The target is molybdenum cofactor guanylyltransferase from Enterocloster, or possibly one domain of it.

Target sequence: MTQQEEQDMKHGWGSVILSGGQGRRMGGIDKGGLDYKGESFCGHIQKQLQTLDIPCYLSRACYAGSGGREGGLEVIEDTVKGAEGEWIGPMGGIWSCFQRTGLDGLFFVSCDMPLFRKEMAAILMERWEPGADAVLWRTRDGRIQPLCGFYAATCLEALGDTIRQGNYRLMKFLDSVRCIVVDTSEAHIPDIWFANVNSPSAYRSLEGLRTPVLAVSGRKDTGKTALFE

Starting minibinder sequence: MSEEERERKIYEEVVELFREEIEDILESFRKLSKEKKRKFFEKNKEGIKEMIAFFRALARDESNSPAARELARKMEKIYKDLLEEFERLLQ

Predicted complex (target, then binder):
């Protein structure tokens, strides 16, 4: 693929910071109630994403402000509700962002990853190939990192089906789509960059005590076939 | 530049971004009425404590590189200083 063709493909891509209902915080701090006009509470992640030269959005589950912007980012409200009217988690945010933006691909990162670096997005977008529904990191402990990953709009049929079935588990949805998996060890990315304040043990892949991760399609060994499905 | 030198440079950038953001938060917090300071602190004190514990654990994890542990110690201190300053301003 030529450099121009790669650039043309990026014109349909964007990035999203997932902040959910609890995700109004910047590294554990909810700035609501301050007379604070600066960047979003995820300003370090935003600065990293801004280097990608693609649109950047903020996804929020409980956005009561009707102004539509926060910290210079367009806010996309996650309006997807479960059968009881409840927020269903990140799958709703992913769905809502694709519906609002109409973009062909979106990189998502949780605002709970204080050590995020732009390479975690750029490498996945570089590795995307036609026919892949997602490009995801696998840390050295074998865990897939779905809230730091690239999703193509082609995933939306499966995503919608999973939500309609009342299943809000992101990894279950990922079992039903074509994923390219990039190992952090292969890309020389330190696993500590994936440390998540809500799951600190996720960075301990070298301890030898590992929880099995959900099976996800690995390398692109059937990629040509996937393009026709 | 060696991989360790590059790692440390990246980590210093992260630390500086957090310091700048924390100082902006403090500047805005100082302007709040006492009642609003209490509400903001009560809403956030557990989250700050969680960040302190998170970075303390990273700093103590010997599987992390020396650069990563140093980053974690700096981040822990940033949040400890923030918590202490909030408490001081509420006295």
């Amino acid at each position: 693929m030529t450099q121009q063709e790669e650039q043309d493909m990026k014109h349909g891509w964007g990035s999203v910071i997932l902040s959910g209902g609890q995700g109004r915080r910047m590294g554990g701090i909810d700035k609501g109630g301050l007379d604070y006009k600066g960047e979003s509470f995820c300003g370090h992640i935003q600065k990293q994403l801004q280097t990608l030269d693609i649109p950047c959005y903020l996804s929020r589950a409980c956005y009561a402000g009707s102004g539509g912007r926060e910290g210079g980012l367009e806010v996309i409200e996650d309006t997807v509700k479960g059968a009881e009217g409840e927020w269903i988690g990140p799958m709703g945010g992913i769905w809502s962002c694709f519906q609002r933006t109409g973009l062909d691909g979106l990189f998502f990162v949780s605002c709970d990853m204080p050590l995020f670096r732009k390479e975690m997005a750029a490498i996945l977008m570089e590795r995307w190939e036609p026919g892949a529904d997602a490009v995801l990191w696998r840390t050295r402990d074998g865990r897939i990192q779905p809230l730091c990953g690239f999703y193509a709009a082609t995933c939306l049929e499966a995503l919608g089906d999973t939500i309609r079935q009342g299943n809000y588990r992101l990894m279950k949805f990922l079992d039903s789509v074509r994923c390219i998996v990039v190992d952090t060890s292969e890309a020389h990315i330190p696993d500590i960059w994936f440390a998540n304040v809500n799951s600190p043990s996720a960075y301990r892949s070298l301890e030898g005590l590992r929880t099995p991760v959900l099976a996800v399609s690995g390398r692109k060994d059937t990629g040509k076939t996937a393009l026709f499905e | 530049m060696s991989e360790e030198e590059r790692e440390r440079k990246i980590y210093e950038e992260v630390v500086e971004l957090f310091r700048e953001e924390i100082e902006d938060i403090l500047e805005s917090f100082r302007k709040l009425s006492k009642e609003k300071k209490r509400k903001f602190f009560e809403k956030n004190k557990e989250g700050i404590k969680e960040m302190i514990a998170f970075f303390r654990a990273l700093a103590r994890d010997e599987s992390n590189s020396p650069a990563a542990r140093e980053l974690a110690r700096k981040m822990e201190k940033i949040y400890k200083d923030l918590l202490e300053e909030f408490e001081r301003l509420l006295q």

All structures here are computer models, and every effect on binding is predicted from those models rather than measured.

## Candidate 1: E50R and F54Y

With E50R and F54Y in helix 2, predicted affinity is essentially unchanged from the starting design, which remains the template for further edits. The binder's Glu50 only grazes the target's Arg25, and Arg50 finds no stable partner. Phe54 lies against the target's Pro114, Ala195, Asn196 and Val197, whereas Tyr54 keeps the Ala195 contact and hydrogen-bonds to the Asn196 backbone. The new bond may offset the lost packing.

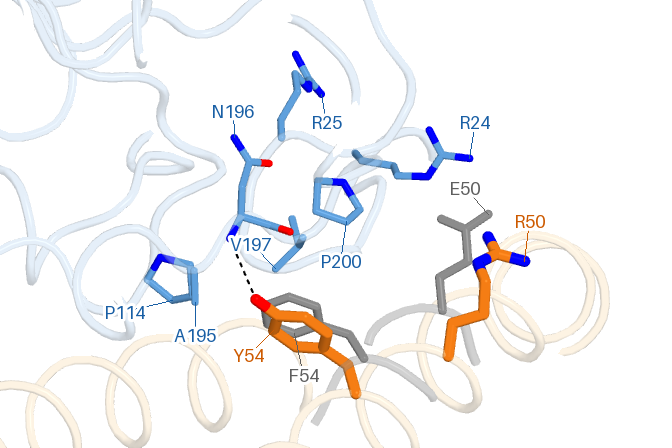
F54Y and E50R near the target's Arg25, Pro114 and Ala195 to Val197, with old side chains in gray, new ones in orange and target residues in blue. Throughout, dashed lines are the polar contacts of just the one model drawn; the description keeps to bonds found in a majority of the models.

## Candidate 2: I10T and E13D

I10T and E13D, in helix 1, leave the modelled interface about as good as the template's, and neither is kept. The binder's Ile10 touches the target's Arg117 and Trp193, while the smaller Thr10 reaches only Arg117. Shortening Glu13 to aspartate removes its salt bridge to that arginine. Apparently neither lost contact is essential here.

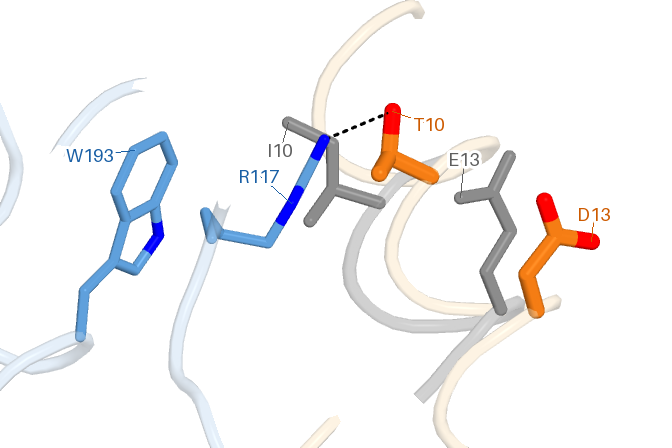
I10T and E13D beside the target's Arg117 and Trp193.

## Candidate 3: F40K, E50D and L71F

Together, F40K, E50D and L71F are predicted to weaken binding, and the template stands. The candidate has no reliable placement on the target, so only the old contacts offer clues. The binder's Phe40 rests on the target's Lys31 and Leu34, Leu71 meets Leu115, and Glu50 is barely engaged. Replacing an aromatic ring with a positive charge beside a lysine is a plausible liability, although it is not tested alone.

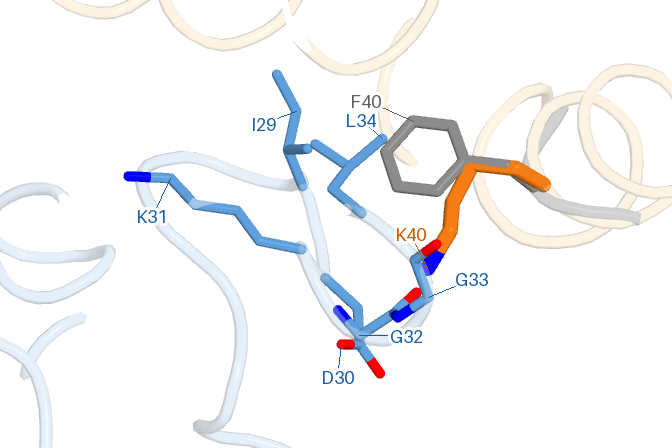
F40K overlaid on the template's pose, beside target residues Ile29 to Leu34.

## Candidate 4: E50R and D61I

Pairing E50R with D61I makes no appreciable difference to predicted affinity, so the template is retained. In a binder loop, Ile61 exchanges the aspartate's contact with the target's Tyr203 for Leu206 and Glu207, and the binder's Leu58 also reaches Leu206. Arg50, however, sits near the target's Arg24. Charge repulsion may cancel the extra packing, or both may matter little.

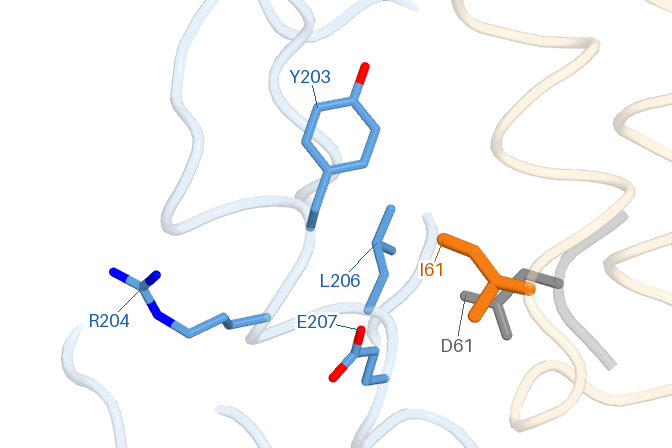
D61I near the target's Tyr203, Leu206 and Glu207.

## Candidate 5: D24M and F29L

The helix 1 edits D24M and F29L come out level with the template in the prediction and are not adopted. The binder's Met24 leans on the target's Tyr36 as Asp24 does, and Leu29, like Phe29, merely brushes the target's Leu34. The unchanged partners suggest tolerant positions at the edge of the interface.

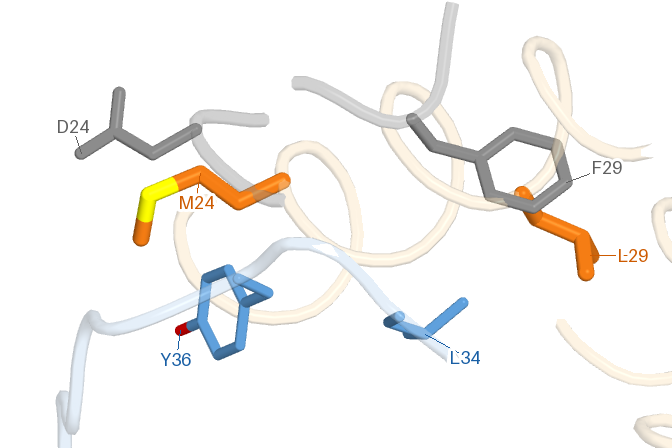
D24M and F29L with the target's Leu34 and Tyr36.

## Candidate 6: E13Q, I25L and M51N

Predicted affinity decreases with E13Q, I25L and M51N, and all are discarded. No trustworthy pose emerges. In the template, Glu13 pairs with the target's Arg117, Ile25 contacts Ile29 and Lys31, and Met51 spans Gly27, Gly28, Pro114 and Val197. Since candidate 2 tolerates losing the Glu13 salt bridge, a likelier cause is the short, polar asparagine on a largely nonpolar patch, though I25L may contribute.

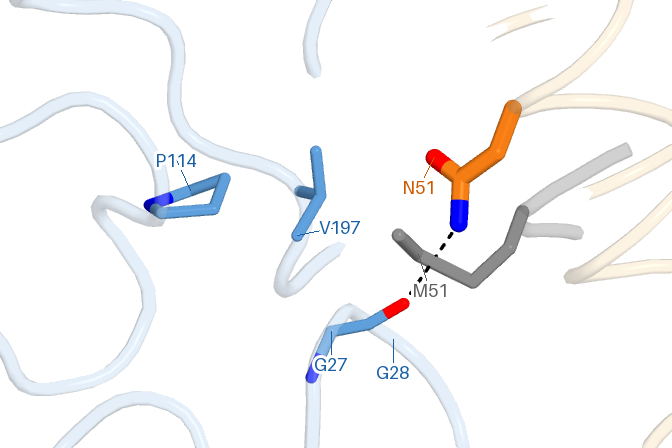
M51N among the target's Gly27, Gly28, Pro114 and Val197.

## Candidate 7: F54V and L58F

With F54V and L58F, the modelled interface improves, and this candidate becomes the template. The edits move aromatic bulk one turn along helix 2. Val54 keeps the contact with the target's Ala195 but gives up Pro114, Asn196 and Val197. Phe58 retains the leucine's contacts with Ile192 and Ala195, trading Tyr203 for Asp191.

Nearby, the binder's Phe55 now reaches the target's Ile192 and Ala195, and Met51 reaches Asn196, while helix 1 loses contacts with Trp193, His44 and Tyr36. The smaller residue at 54 may let its neighbours settle against the target, but the two edits cannot be credited separately.

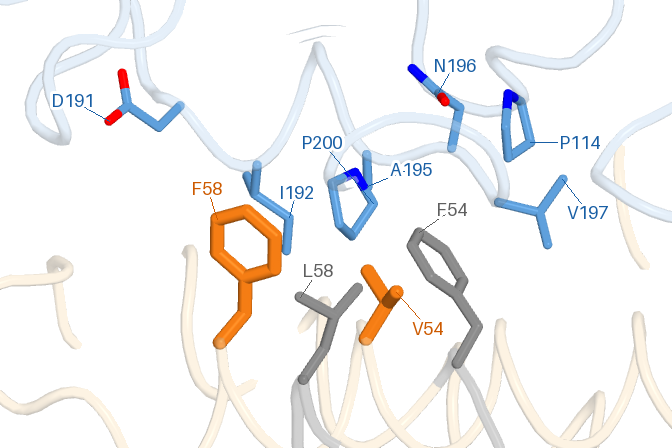
F54V and L58F against the target's Asp191, Ile192 and Ala195 to Val197.

## Candidate 8: I10D and K43T

I10D and K43T are predicted to strengthen binding, and both pass into the template. In helix 1, Asp10 turns simple packing against the target's Arg117 into a salt bridge. In helix 2, Thr43 scarcely touches the target's Asp30, giving up the lysine's salt bridge there and its hydrogen bond to the Gly32 backbone. The binder's Phe40 gains the target's Gly33, while Met51 loses Gly27. The new charge pair may outweigh the old one, although the contacts alone do not settle why.

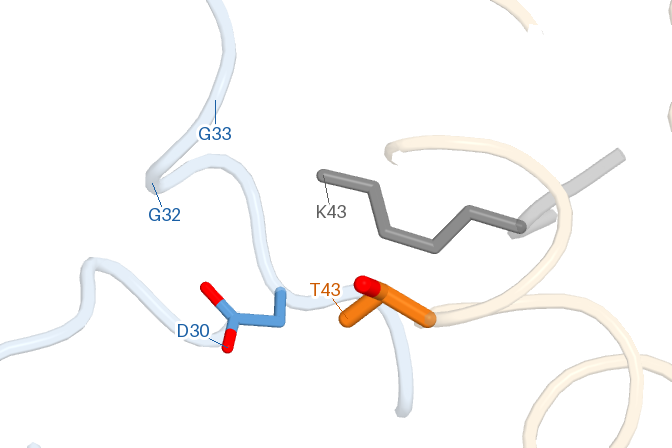
K43T beside the target's Asp30, Gly32 and Gly33.

## Candidate 9: Y11D, F18W and A57I

Predicted affinity increases sharply with Y11D, F18W and A57I, making this the new template. The binder's Phe18 touches the target's Pro114, whereas Trp18 also covers Met26 and Gly27 and hydrogen-bonds to the Pro114 backbone. Tryptophan offers both a broader ring system and an NH donor, which phenylalanine lacks.

Asp11 gives up the tyrosine's packing and hydrogen bond with the target's Trp193 and takes over the Arg117 salt bridge from Asp10. Ile57 meets the target's Arg204, where the alanine touches Ser201. Elsewhere, the binder's Tyr79 gains Ile29, while Val14 loses Leu115 and Met75 loses Pro114. Trp18 is an attractive explanation, but the gain belongs to the edits as a set.

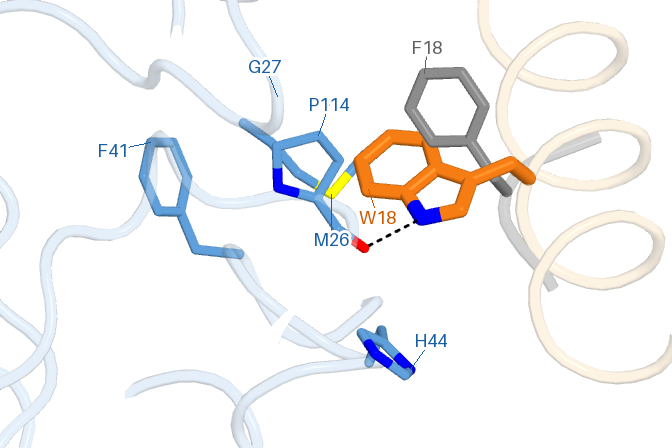
F18W with the target's Met26, Gly27, His44 and Pro114.

## Candidate 10: V54F, I57A and F58L

V54F, I57A and F58L come out far behind in the prediction and are dropped. They restore the starting residues at these helix 2 positions. Phe54 trades the valine's contact with the target's Pro200 for Ala202, Ala57 loses Arg204, and Leu58 exchanges Asp191 for Leu206. The binder's Trp18, Glu50 and Met51 also lose contacts, and a new salt bridge from Glu20 to the target's Lys47 does not make up the difference. This supports Val54, Ile57 and Phe58 as a group.

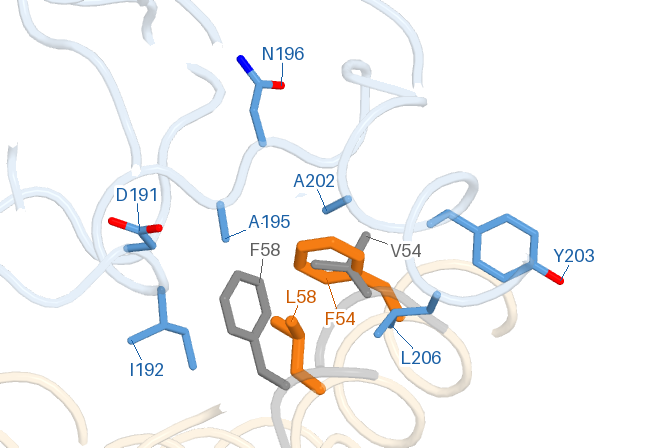
V54F and F58L near the target's Asp191, Ile192, Ala195, Ala202 and Leu206.

## Candidate 11: W18F, I25D and F58K

The combination of W18F, I25D and F58K is expected to hurt badly, so the template stays. The model cannot place this binder with confidence. Phe18 cannot donate the tryptophan's hydrogen bond to the target's Pro114. Asp25 and Lys58 put charges where nonpolar side chains cover the target's Ile29 and Leu34, and Ile192, respectively. Because earlier designs bind in the model with Phe18, these charges are the stronger suspects for the lost pose.

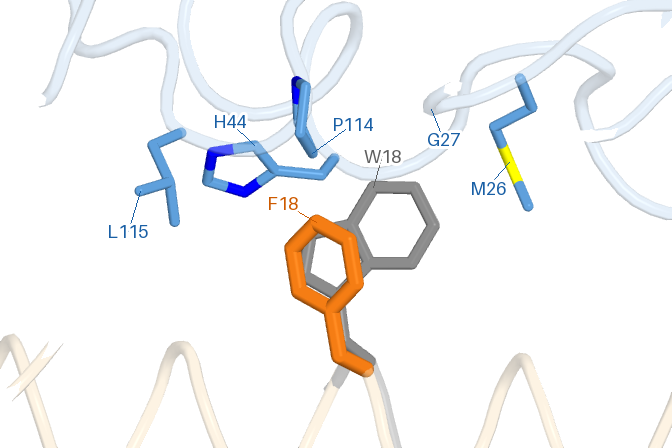
W18F superimposed on the template's pose, near the target's Met26, Gly27 and Pro114.

## Candidate 12: V14K and F40T

With V14K and F40T, predicted affinity decreases steeply, and neither edit survives. There is no dependable pose to inspect. The template's Val14 sits against the target's His44 and Arg117, where a lysine could face repulsion. Threonine is probably too small to replace Phe40 across the target's Lys31, Gly33 and Leu34. As in candidate 3, losing this ring accompanies a poorer prediction, but again alongside another change.

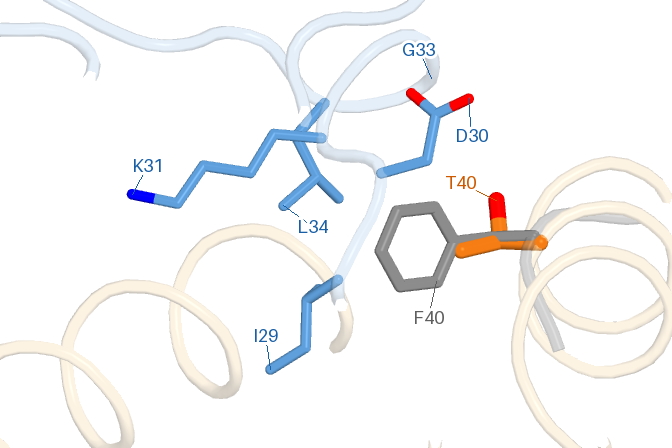
F40T overlaid on the template's pose, beside the target's Lys31, Gly33 and Leu34.

## Candidate 13: D11E and L82E

D11E and L82E are predicted to weaken binding greatly, leaving the template in place. The binder's position again becomes uncertain. Glu11 preserves the charge that pairs with the target's Arg117 but lengthens the side chain. Leu82, in helix 3, hardly touches the target's Ile29. These contacts do not explain so large a loss, although a glutamate at 82 might disturb the binder's own helical packing.

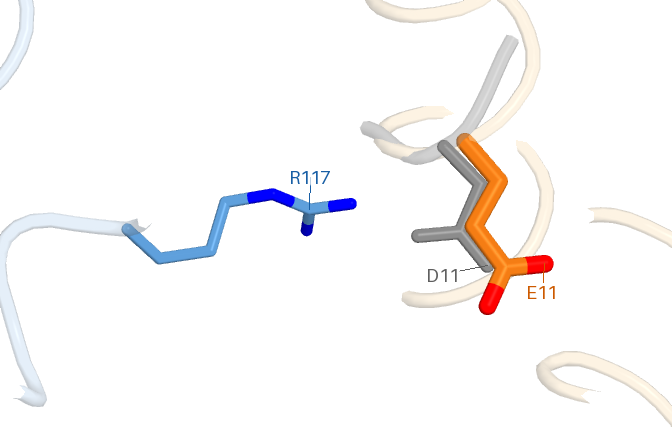
D11E superimposed on the template's pose, next to the target's Arg117.

## Candidate 14: D11N and M75L

The modelled interface deteriorates markedly with D11N and M75L, and both are set aside. Neutral Asn11 forms a hydrogen bond to the target's Arg117 in place of the salt bridge, while Leu75 touches Leu115 as the methionine does. The binder's Trp18 shifts toward the target's Leu115, losing Met26 and its hydrogen bond to Pro114, and Glu50 moves from Val197 to Pro200. These conservative edits may therefore act both by removing a charge and by unseating the tryptophan.

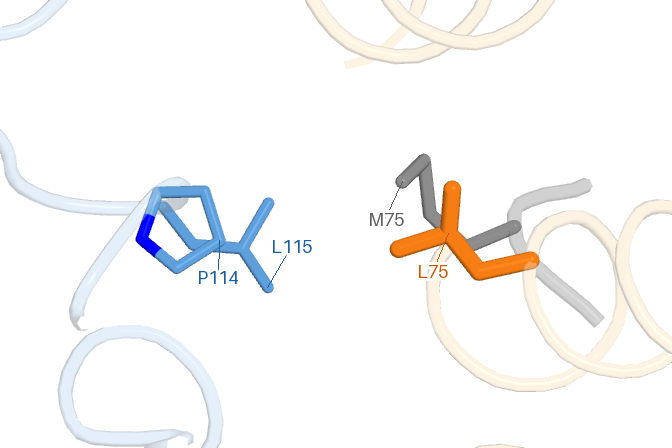
M75L with the target's Pro114 and Leu115.

## Candidate 15: E50M and L71F

E50M and L71F fall well behind the template in the prediction and are not carried forward. The binder adopts a different pose. Met50 contacts the target's Phe41, His44 and Pro114, whereas Glu50 rests on Val197. Phe71 meets Arg204 instead of the leucine's partners, Leu115 and Ile192. The ring may be too bulky for the original site, which would also fit candidate 3, but L71F is never tested alone.

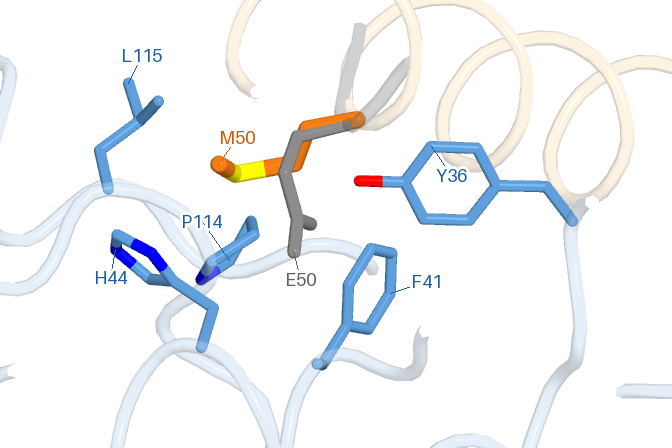
E50M near the target's Phe41, His44 and Pro114, with the old binder laid onto the new pose.

## Candidate 16: N44R and G47H

For N44R and G47H, in helix 2, predicted affinity decreases substantially, and the template is unchanged. No convincing pose is found. In the template, Asn44 lies against the target's Asp30 and hydrogen-bonds to its backbone, while Gly47 just skims Gly28 and Val197. A long arginine may be unable to reproduce that bond, and histidine may crowd a gap that glycine leaves open.

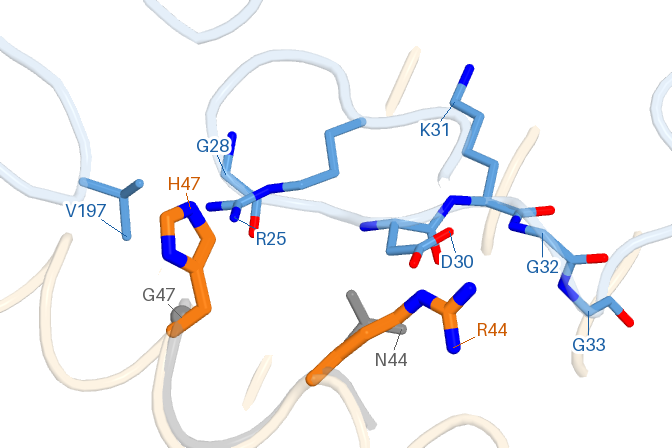
N44R and G47H overlaid on the template's pose, near the target's Gly28, Asp30 and Val197.

## The final design

The best design is candidate 9, which carries I10D, Y11D, F18W, K43T, F54V, A57I and L58F. It has a confidently modelled interface and far higher predicted affinity than the starting design.

Final sequence: MSEEERERKDDEEVVELWREEIEDILESFRKLSKEKKRKFFETNKEGIKEMIAVFRIFARDESNSPAARELARKMEKIYKDLLEEFERLLQ

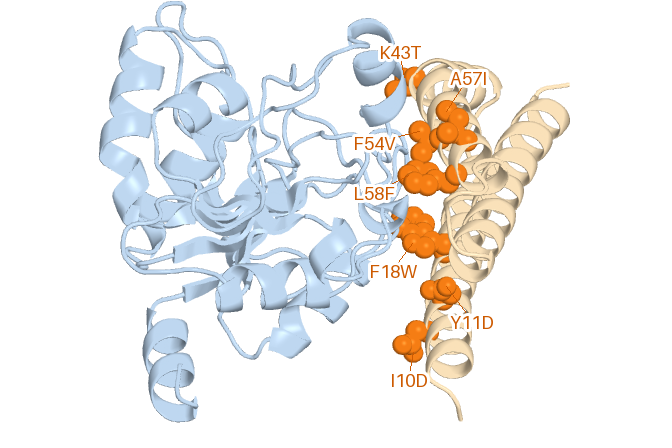
The final complex, with the target in pale blue, the binder in pale orange and side chains that differ from the start as orange spheres.

## What this target favors

The predictions favor a largely nonpolar binding face with well-placed polar contacts, although grouped edits leave individual contributions uncertain. In helix 1, they favor aspartate at 11 opposite the target's Arg117, a small hydrophobic residue at 14, tryptophan at 18 to cover Met26 and bond to the Pro114 backbone, and isoleucine at 25 against Ile29 and Leu34.

In helix 2, the preferred binder keeps Phe40 over the target's Lys31 and Leu34, Asn44 at the Asp30 backbone, a tiny residue at 47 and Met51 against Pro114 and Val197. Compact Val54, branched Ile57 and aromatic Phe55 and Phe58 together fit the target's surface from Asp191 to Arg204. In helix 3, Leu71 and Met75 cover the target's Leu115, and Tyr79 bonds to the Gly27 backbone.

Binder positions 24, 29 and 61 appear tolerant, and the starting salt bridges from 13 and 43 seem dispensable. The predictions argue against charged or polar replacements at 14, 25, 40, 51, 58 and 82, against extra bulk at 47 and 71, and against assuming that conservative changes at 11 or 75 are harmless.